# Side-chain swaps in a nanobody against UPF0102 protein A2103_01785

The starting design is a 112-residue nanobody that sits against a helix and nearby loops of its target, UPF0102 protein A2103_01785 from Gammaproteobacteria. All structures and binding changes here come from computational prediction, not measurement.

Target: MNAAGRERKTTYVLGREAEQAAYYFLQEQGLKPAEQNYRSPLGEIDLIMVDCDIYVFVEVRFRDESASVSGIETITATKQRRVIKTALHYLQTNRLLHKVRCRFDVIGVERNHNAFKFRWIKNAFMAK

Starting design: EVQLVESGGGLVQAGGSLRLSCVASGITSSLDAMAWYRQPPGNERDWVATIIDDFTFYADSVKGRFTVSRDNAKNTLYLQMNSLEPEDTATYYCWDMLKKIWGQGTLVTVSS

Structure prediction before any mutation:
């Protein structure tokens, strides 16, 4: 076996693949895409989707490799606040503030052989 | 219950300055995500400025003339308005973006 035939993926590459897998999975569930990898001075949002007029801000969590840490798809309070504030910036910038409903979802992605396994938690946290 | 009360409006000549205040009362909530809007006579409410944490954002029409700030110890949001123009005439409202609560407004009239 030479080194060119098999490549160990970095955490970054696996995270990007997980985001794409979640993106397609959510579309298969009927959500429409609005934006990927939204960035602002306040933080980032992995996916922004639309579910029947509801803007859905999605945090994608990839469980590393053989994922020995189960049940850890919760998001720290600090991260939740950053995502909420970043979502407010998105809504303001797109002139959607006061015009649309929104929610915050988390989707866990696990790679299992040649397939992705998804754990989609709707309304995983709330804006206060 | 949280209430937002604006003050500081009034009549000012073009080129002048005003500072608006918005005092939050009734609860210990932070002013982490706040905005100013204005409603010119006979028109819709327009966005003016936003402050989220330490980041500020401004509508193009007010950039360089208006500054939003807050003092969490006093539960007060400020809008410093400089180089005022007649087109700035409006009722100004503060808005708590997280609680979705409007103030009652303060009228600013800029005479030419």
């Amino acid at each position: 076996m030479n080194a060119a035939g098999r490549e160990r993926k970095t955490t970054y590459v696996l995270g990007r693949e997980a985001e794409q897998a979640a993106y397609y999975f959510l579309q298969e569930q009927g959500l429409k895409p609005a934006e990927q990898n939204y960035r602002s001075p306040l933080g980032e949002i992995d996916l922004i989707m639309v579910d029947c007029d509801i803007y859905v801000f999605v945090e994608v969590r990839f469980r590393d490799e053989s994922a020995s840490v189960s049940g850890i798809e919760t998001i720290t309070a600090t991260k939740q606040r950053r995502v909420i504030k970043t979502a407010l910036h998105y809504l303001q910038t797109n002139r959607l503030l006061h015009k649309v409903r929104c929610r915050f979802d988390v989707i866990g992605v696990e790679r299992n052989h040649n397939a992705f396994k998804f754990r989609w938690i709707k309304n995983a946290f709330m804006a206060k | 219950e949280v209430q937002l009360v604006e003050s500081g409006g009034g009549l000012v000549q073009a080129g002048g300055s005003l500072r608006l205040s918005c005092v939050a009362s009734g609860i210990t909530s932070s002013l982490d995500a706040m905005a100013w809007y204005r409603q010119p006579p006979g028109n819709e409410r327009d966005w003016v400025a936003t402050i989220i944490d330490d980041f500020t954002f401004y509508a193009d029409s007010v950039k360089g003339r208006f500054t939003v700030s807050r003092d969490n110890a006093k539960n007060t949001l400020y809008l410093q308005m400089n180089s005022l123009e007649p087109e700035d005439t409006a009722t100004y409202y503060c808005w708590d973006m997280l609680k979705k609560i409007w103030g009652q407004g303060t009228l600013v009239t800029v005479s030419s």

Numbering is sequential along each chain, not by an antibody scheme. The binder's Asp32 (CDR1) and Asp53 (CDR2) form salt bridges with target Lys85, while Ile52, Phe55 and Phe57 of CDR2 gather around target Leu42. Binder Trp47 and Thr50 hydrogen-bond to target Gln92, and Met97 of CDR3 rests on target Leu88. Binder Tyr37, Trp95 and Trp102 surround target His98.

## Step 1: F55W

Q: What happens to binding in the F55W variant?

A: It is predicted to go down. Binder Phe55 lies against target Pro41 and Leu42. With the larger tryptophan, this design has no reliable placement, so contacts cannot explain the loss.

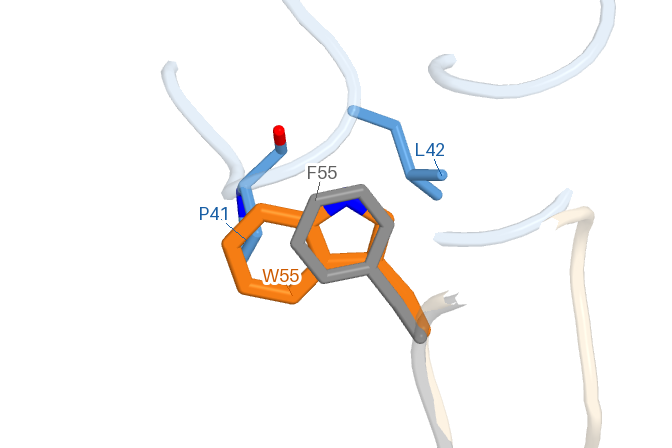
F55W overlaid on the earlier pose, with the old side chain gray, the new one orange, and target Pro41 and Leu42 blue. Each close-up shows one of several predicted models, with close polar atoms joined by dashes; the text follows the consensus of the predictions, so the two can differ.

## Step 2: M97K

Q: Does M97K strengthen, weaken or preserve binding?

A: Weakens it, by this prediction. Binder Met97 covers target Leu88, and the variant's position is uncertain. A charged lysine is probably a poor partner for that nonpolar side chain.

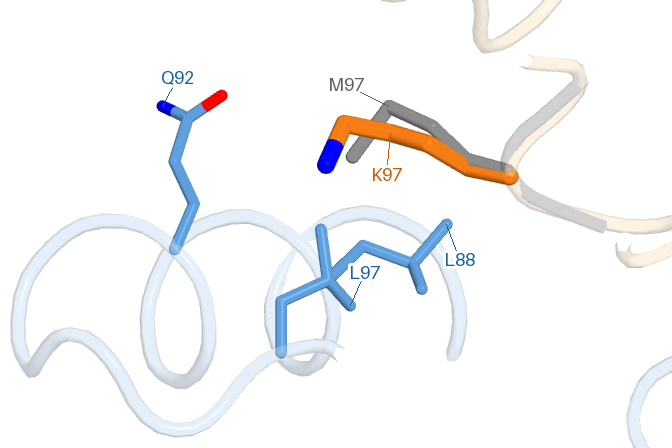
M97K overlaid on the earlier pose, near target Leu88, Gln92 and Leu97.

## Step 3: F55N

Q: F55N: good idea or bad idea for binding?

A: Bad idea; predicted binding drops, and no clear pose emerges. Small, polar asparagine presumably cannot replace the binder ring's broad contact with target Pro41 and Leu42.

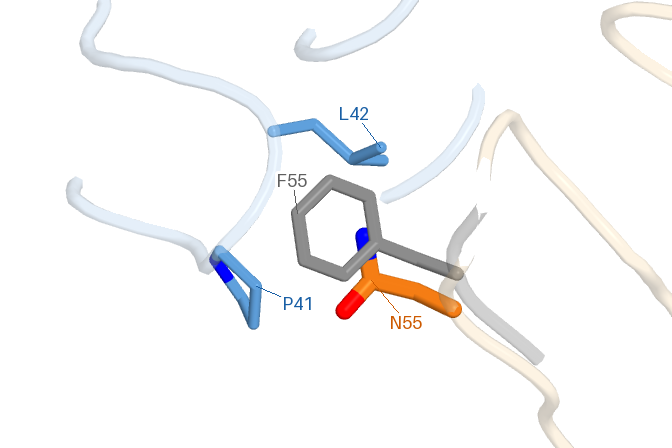
F55N beside target Pro41 and Leu42.

## Step 4: T50P

Q: T50P would impair recognition of the target. True?

A: True, as modelled. Binder Thr50 touches and hydrogen-bonds to target Gln92, whereas the variant cannot be placed with confidence. Proline lacks the hydroxyl and may also distort the strand.

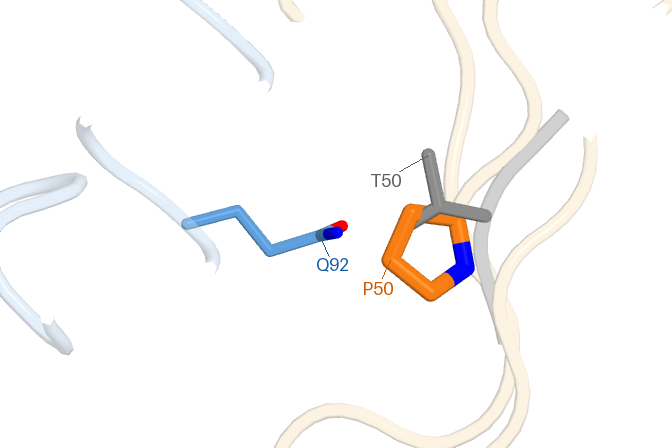
T50P overlaid on the earlier pose, beside target Gln92.

## Step 5: I52R

Q: Does binding rise after I52R?

A: No, it is predicted to fall. Binder Ile52 nestles against target Leu42 and Lys85. The new arrangement is unresolved, but arginine would plausibly crowd this spot and repel the lysine.

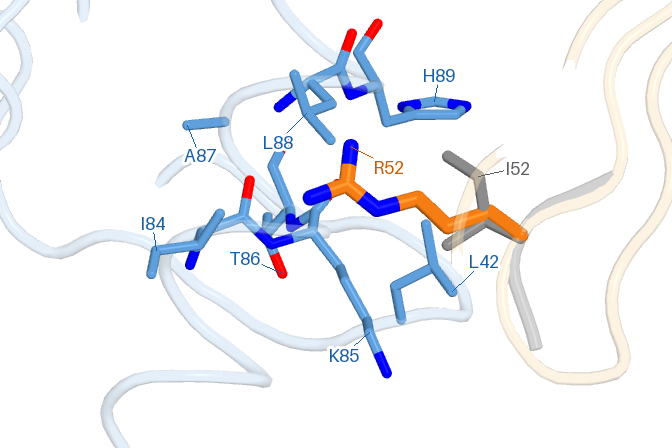
I52R overlaid on the earlier pose, near target Leu42, Lys85, Leu88 and His89.

## Step 6: L98P

Q: What happens to binding with L98P?

A: It is expected to go down. Leu98 in CDR3 only grazes target Ile84, Leu88 and Lys128, and the variant yields no dependable pose. With so little contact to lose, proline's constraint on the loop may be responsible.

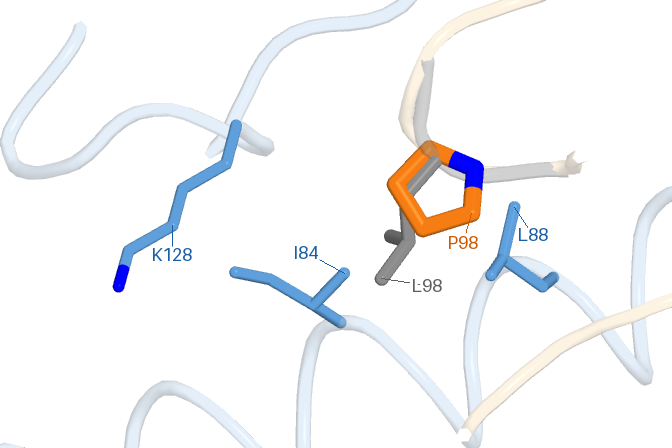
L98P overlaid on the earlier pose, near target Ile84, Leu88 and Lys128.

## Step 7: A33P

Q: What is the best estimate for A33P: stronger, weaker or preserved binding?

A: Roughly preserved, by this prediction. Ala33 in CDR1 hardly reaches target Leu88, while proline presses against both it and target Lys85. Gains elsewhere include a salt bridge from binder Asp60 to target Arg95, but binder Trp47 loses its hydrogen bond to target Gln92, and binder Trp102 leaves target His98. These changes may cancel out. The starting design remains the running best.

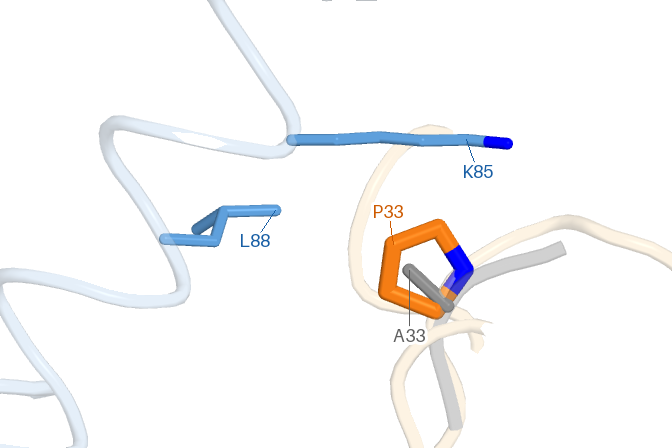
A33P beside target Lys85 and Leu88.

## Step 8: W95H

Q: Is W95H a good or a bad idea for binding?

A: Good idea; predicted affinity rises sharply. Like the tryptophan, His95 in CDR3 touches and hydrogen-bonds to target His98. Binder Lys100 now meets that target histidine as binder Tyr37 and Trp102 release it, and binder Met97 reaches target Leu97.

The smaller ring may let CDR3 settle more comfortably while keeping the hydrogen bond, though the contacts do not explain so large a gain. W95H is carried forward.

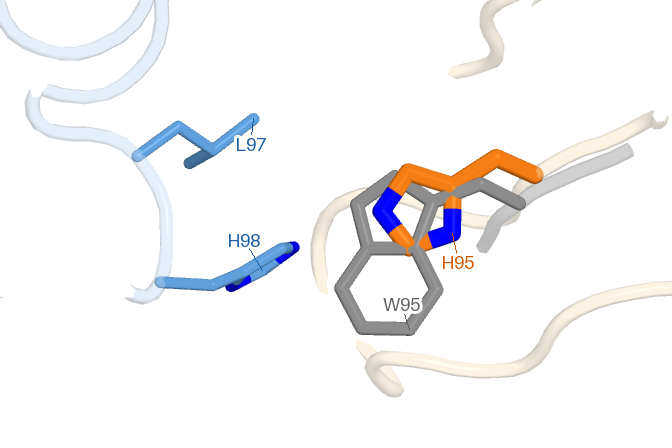
W95H beside target Leu97 and His98.

## Step 9: F57M

Q: Adding F57M would impair recognition. True?

A: Not true; recognition is predicted to improve. In the running best, binder Phe57 contacts target Pro41, Leu42 and His89. Methionine lies against target Gln92 and Thr93 instead, perhaps because a flexible chain follows the helix more easily.

Binder Tyr37 regains its hydrogen bond to target His98, and binder Ile52 reaches target Leu88, while the recent contacts of binder Met97 and Lys100 disappear. The running best becomes W95H+F57M.

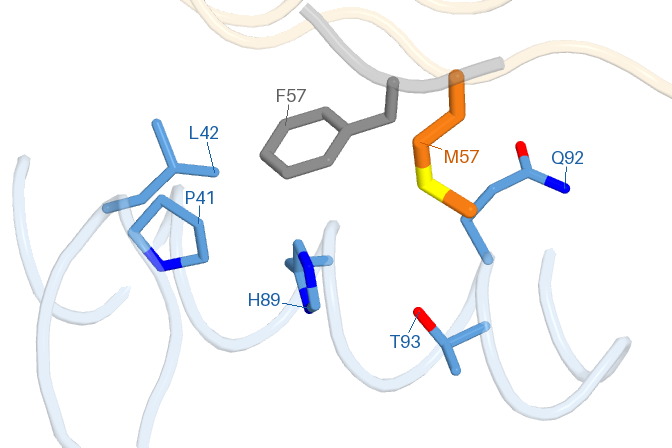
F57M among target Pro41, Leu42, His89, Gln92 and Thr93.

## Step 10: T50Y

Q: Does T50Y raise binding?

A: No, computed binding falls. Binder Thr50 hydrogen-bonds to target Gln92; tyrosine leans on that residue but bonds to target His89 instead. Binder Trp47 also loses its bond to target Gln92, and binder Tyr37 and Asp53 lose packing. The new bond apparently cannot repay the disturbance.

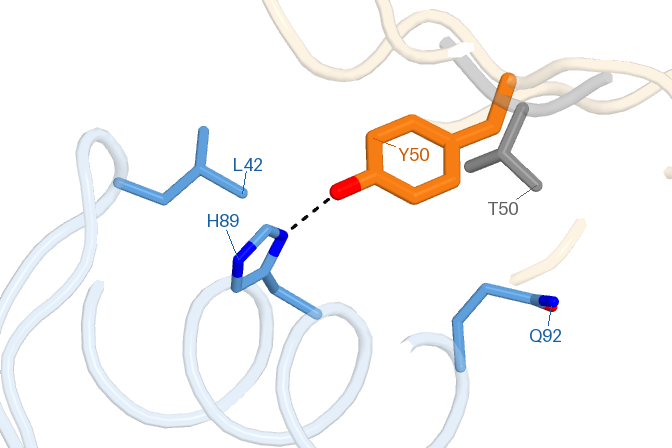
T50Y beside target Leu42, His89 and Gln92.

## Step 11: D53L

Q: What happens to binding in the D53L variant?

A: It is predicted to go down steeply. Binder Asp53 touches target Leu42 and forms a salt bridge with target Lys85. Leucine leaves no trustworthy pose. It offers nonpolar surface but no charge, which suggests that the salt bridge matters.

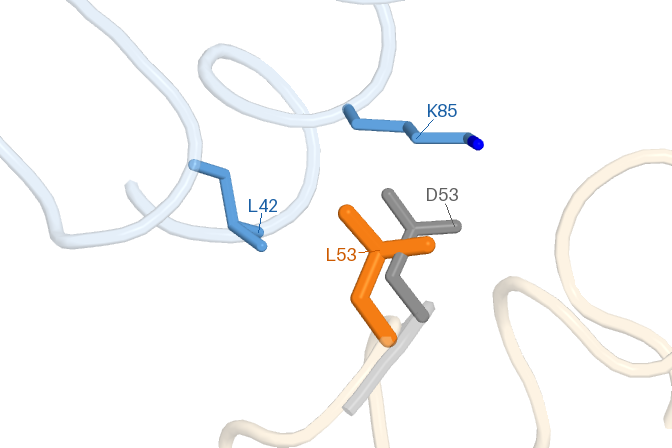
D53L beside target Leu42 and Lys85.

## Step 12: F55Y

Q: Would F55Y strengthen, weaken or preserve binding?

A: Roughly preserve it, as computed. Either binder ring rests on target Pro41, Leu42 and His89, so the added hydroxyl seems to contribute little. The running best keeps phenylalanine.

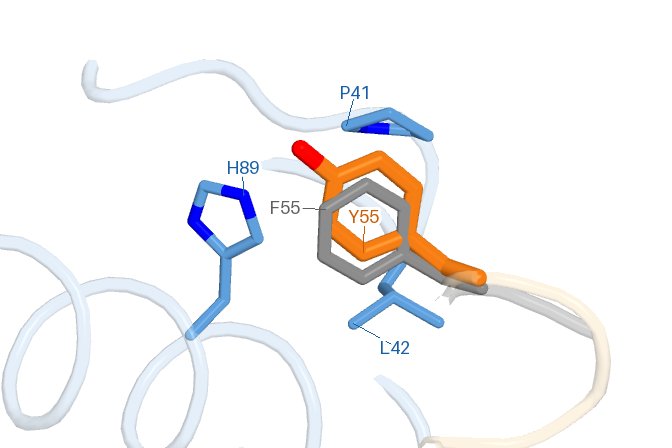
F55Y beside target Pro41, Leu42 and His89.

## Step 13: T50A

Q: T50A: good idea or bad idea?

A: Bad idea; modelled binding drops. Alanine makes no lasting target contact, and the hydrogen bonds from binder Thr50 and Trp47 to target Gln92 vanish. Threonine may hold that glutamine where the tryptophan can reach it.

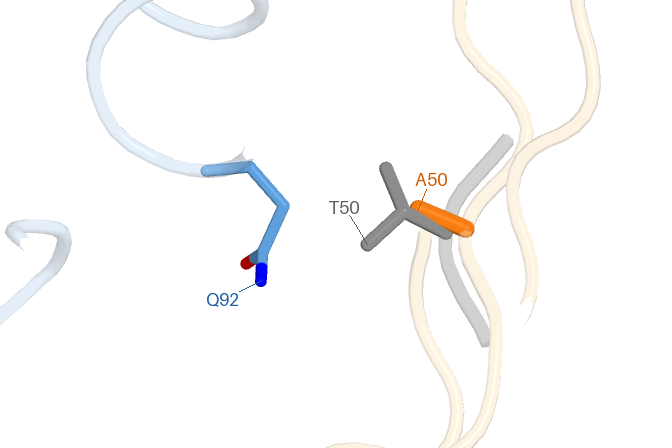
T50A beside target Gln92.

## Step 14: L98F

Q: L98F would impair recognition. True?

A: True, by this prediction. In the running best, binder Leu98 sits on target Leu88. Phenylalanine moves to target Arg81, Ile84 and Lys85, and binder Asp32 gains a salt bridge with target Arg81. These added contacts do not explain the decline, though the bulky ring may fit less well.

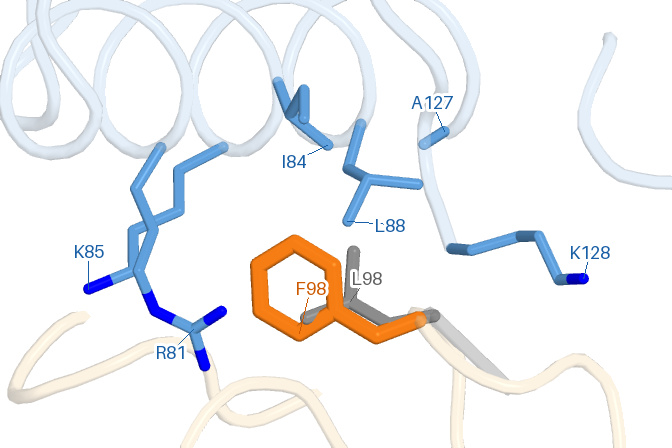
L98F among target Arg81, Ile84, Lys85 and Leu88.

## Step 15: L98I

Q: Does binding rise after L98I?

A: Yes, it is predicted to rise. The binder side chain trades target Leu88 for Ile84 and the terminal Lys128. Isoleucine matches leucine in size but branches nearer the backbone, so shape probably makes the difference. The running best becomes W95H+F57M+L98I.

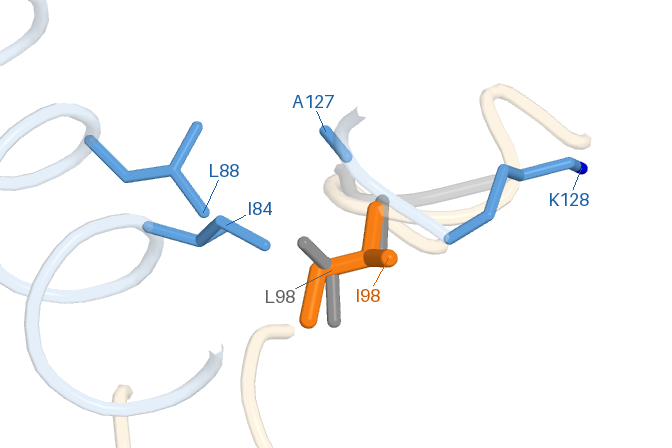
L98I among target Ile84, Leu88, Ala127 and Lys128.

## Step 16: F55W

Q: What happens to binding when F55W is made in this running best?

A: It is expected to go up. Binder Phe55 covers target Pro41, Leu42 and His89; tryptophan gives up the proline and extends to target Gln92 and Thr93. Binder Thr50 also gains packing against target Gln92.

The same swap loses ground in step 1. Replacing the binder's neighbouring Phe57 with methionine may make room for the indole, although no variant separates that swap from the others carried along. F55W is kept.

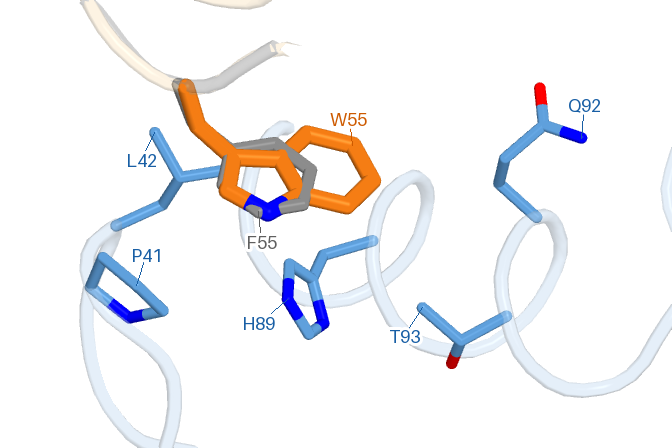
F55W among target Pro41, Leu42, His89, Gln92 and Thr93.

## Step 17: T50P

Q: Does T50P now strengthen, weaken or preserve binding?

A: Weakens it greatly, by this prediction. Binder Thr50 touches and hydrogen-bonds to target Gln92, whereas proline meets target Leu88 with the nanobody in a different orientation. Losing the hydroxyl and constraining the backbone may both contribute. The swap is dropped.

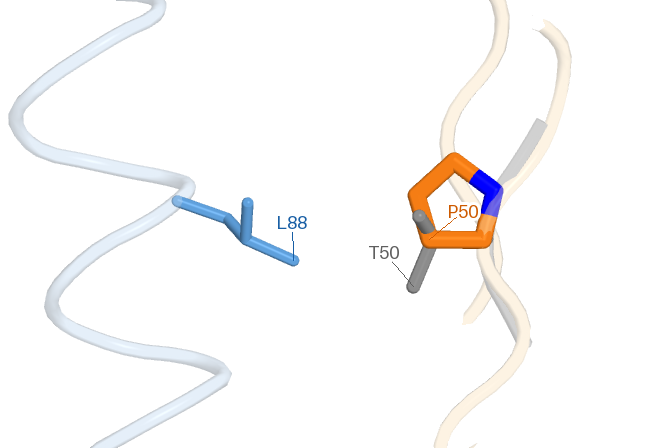
T50P near target Leu88, with the old binder overlaid on the new pose.

## The final design: W95H+F57M+L98I+F55W

The best design overall has a confidently modelled interface and is predicted to bind far better than the start.

Final design: EVQLVESGGGLVQAGGSLRLSCVASGITSSLDAMAWYRQPPGNERDWVATIIDDWTMYADSVKGRFTVSRDNAKNTLYLQMNSLEPEDTATYYCHDMIKKIWGQGTLVTVSS

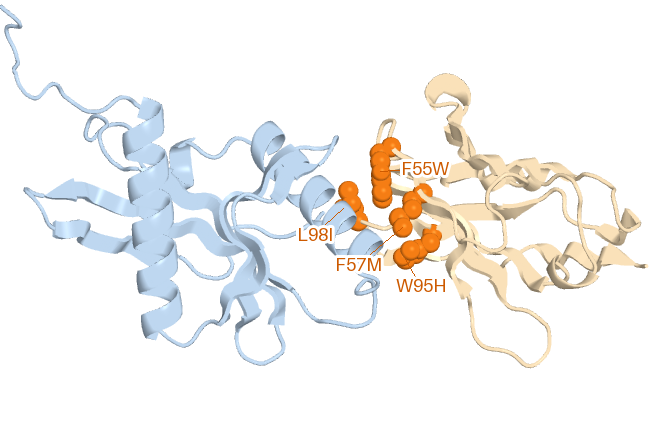
The final complex, with the target pale blue, the binder pale orange and the side chains that differ from the start as orange spheres.

## What this target wants from a binder

The predictions favor specific polar partners. Target Lys85 pairs with binder Asp32 and Asp53, and target Gln92 with binder Trp47 and Thr50; of these, only Asp53 and Thr50 are tested by swaps. At target His98, histidine in binder position 95 is much preferred to tryptophan.

Around these, the predictions favor well-shaped nonpolar side chains on the binder: Ile52 near target Leu42, Met97 on target Leu88, a flexible Met57 by target Thr93, and a branched Ile98 between target Ile84 and the target's tail. Binder position 55 suits an aromatic ring, with tryptophan favored only once the other retained swaps are present.

On the binder, they argue against positive charge at 52 or 97, losing the acid at 53, a small polar residue at 55, proline or phenylalanine at 98, and giving up the threonine at 50.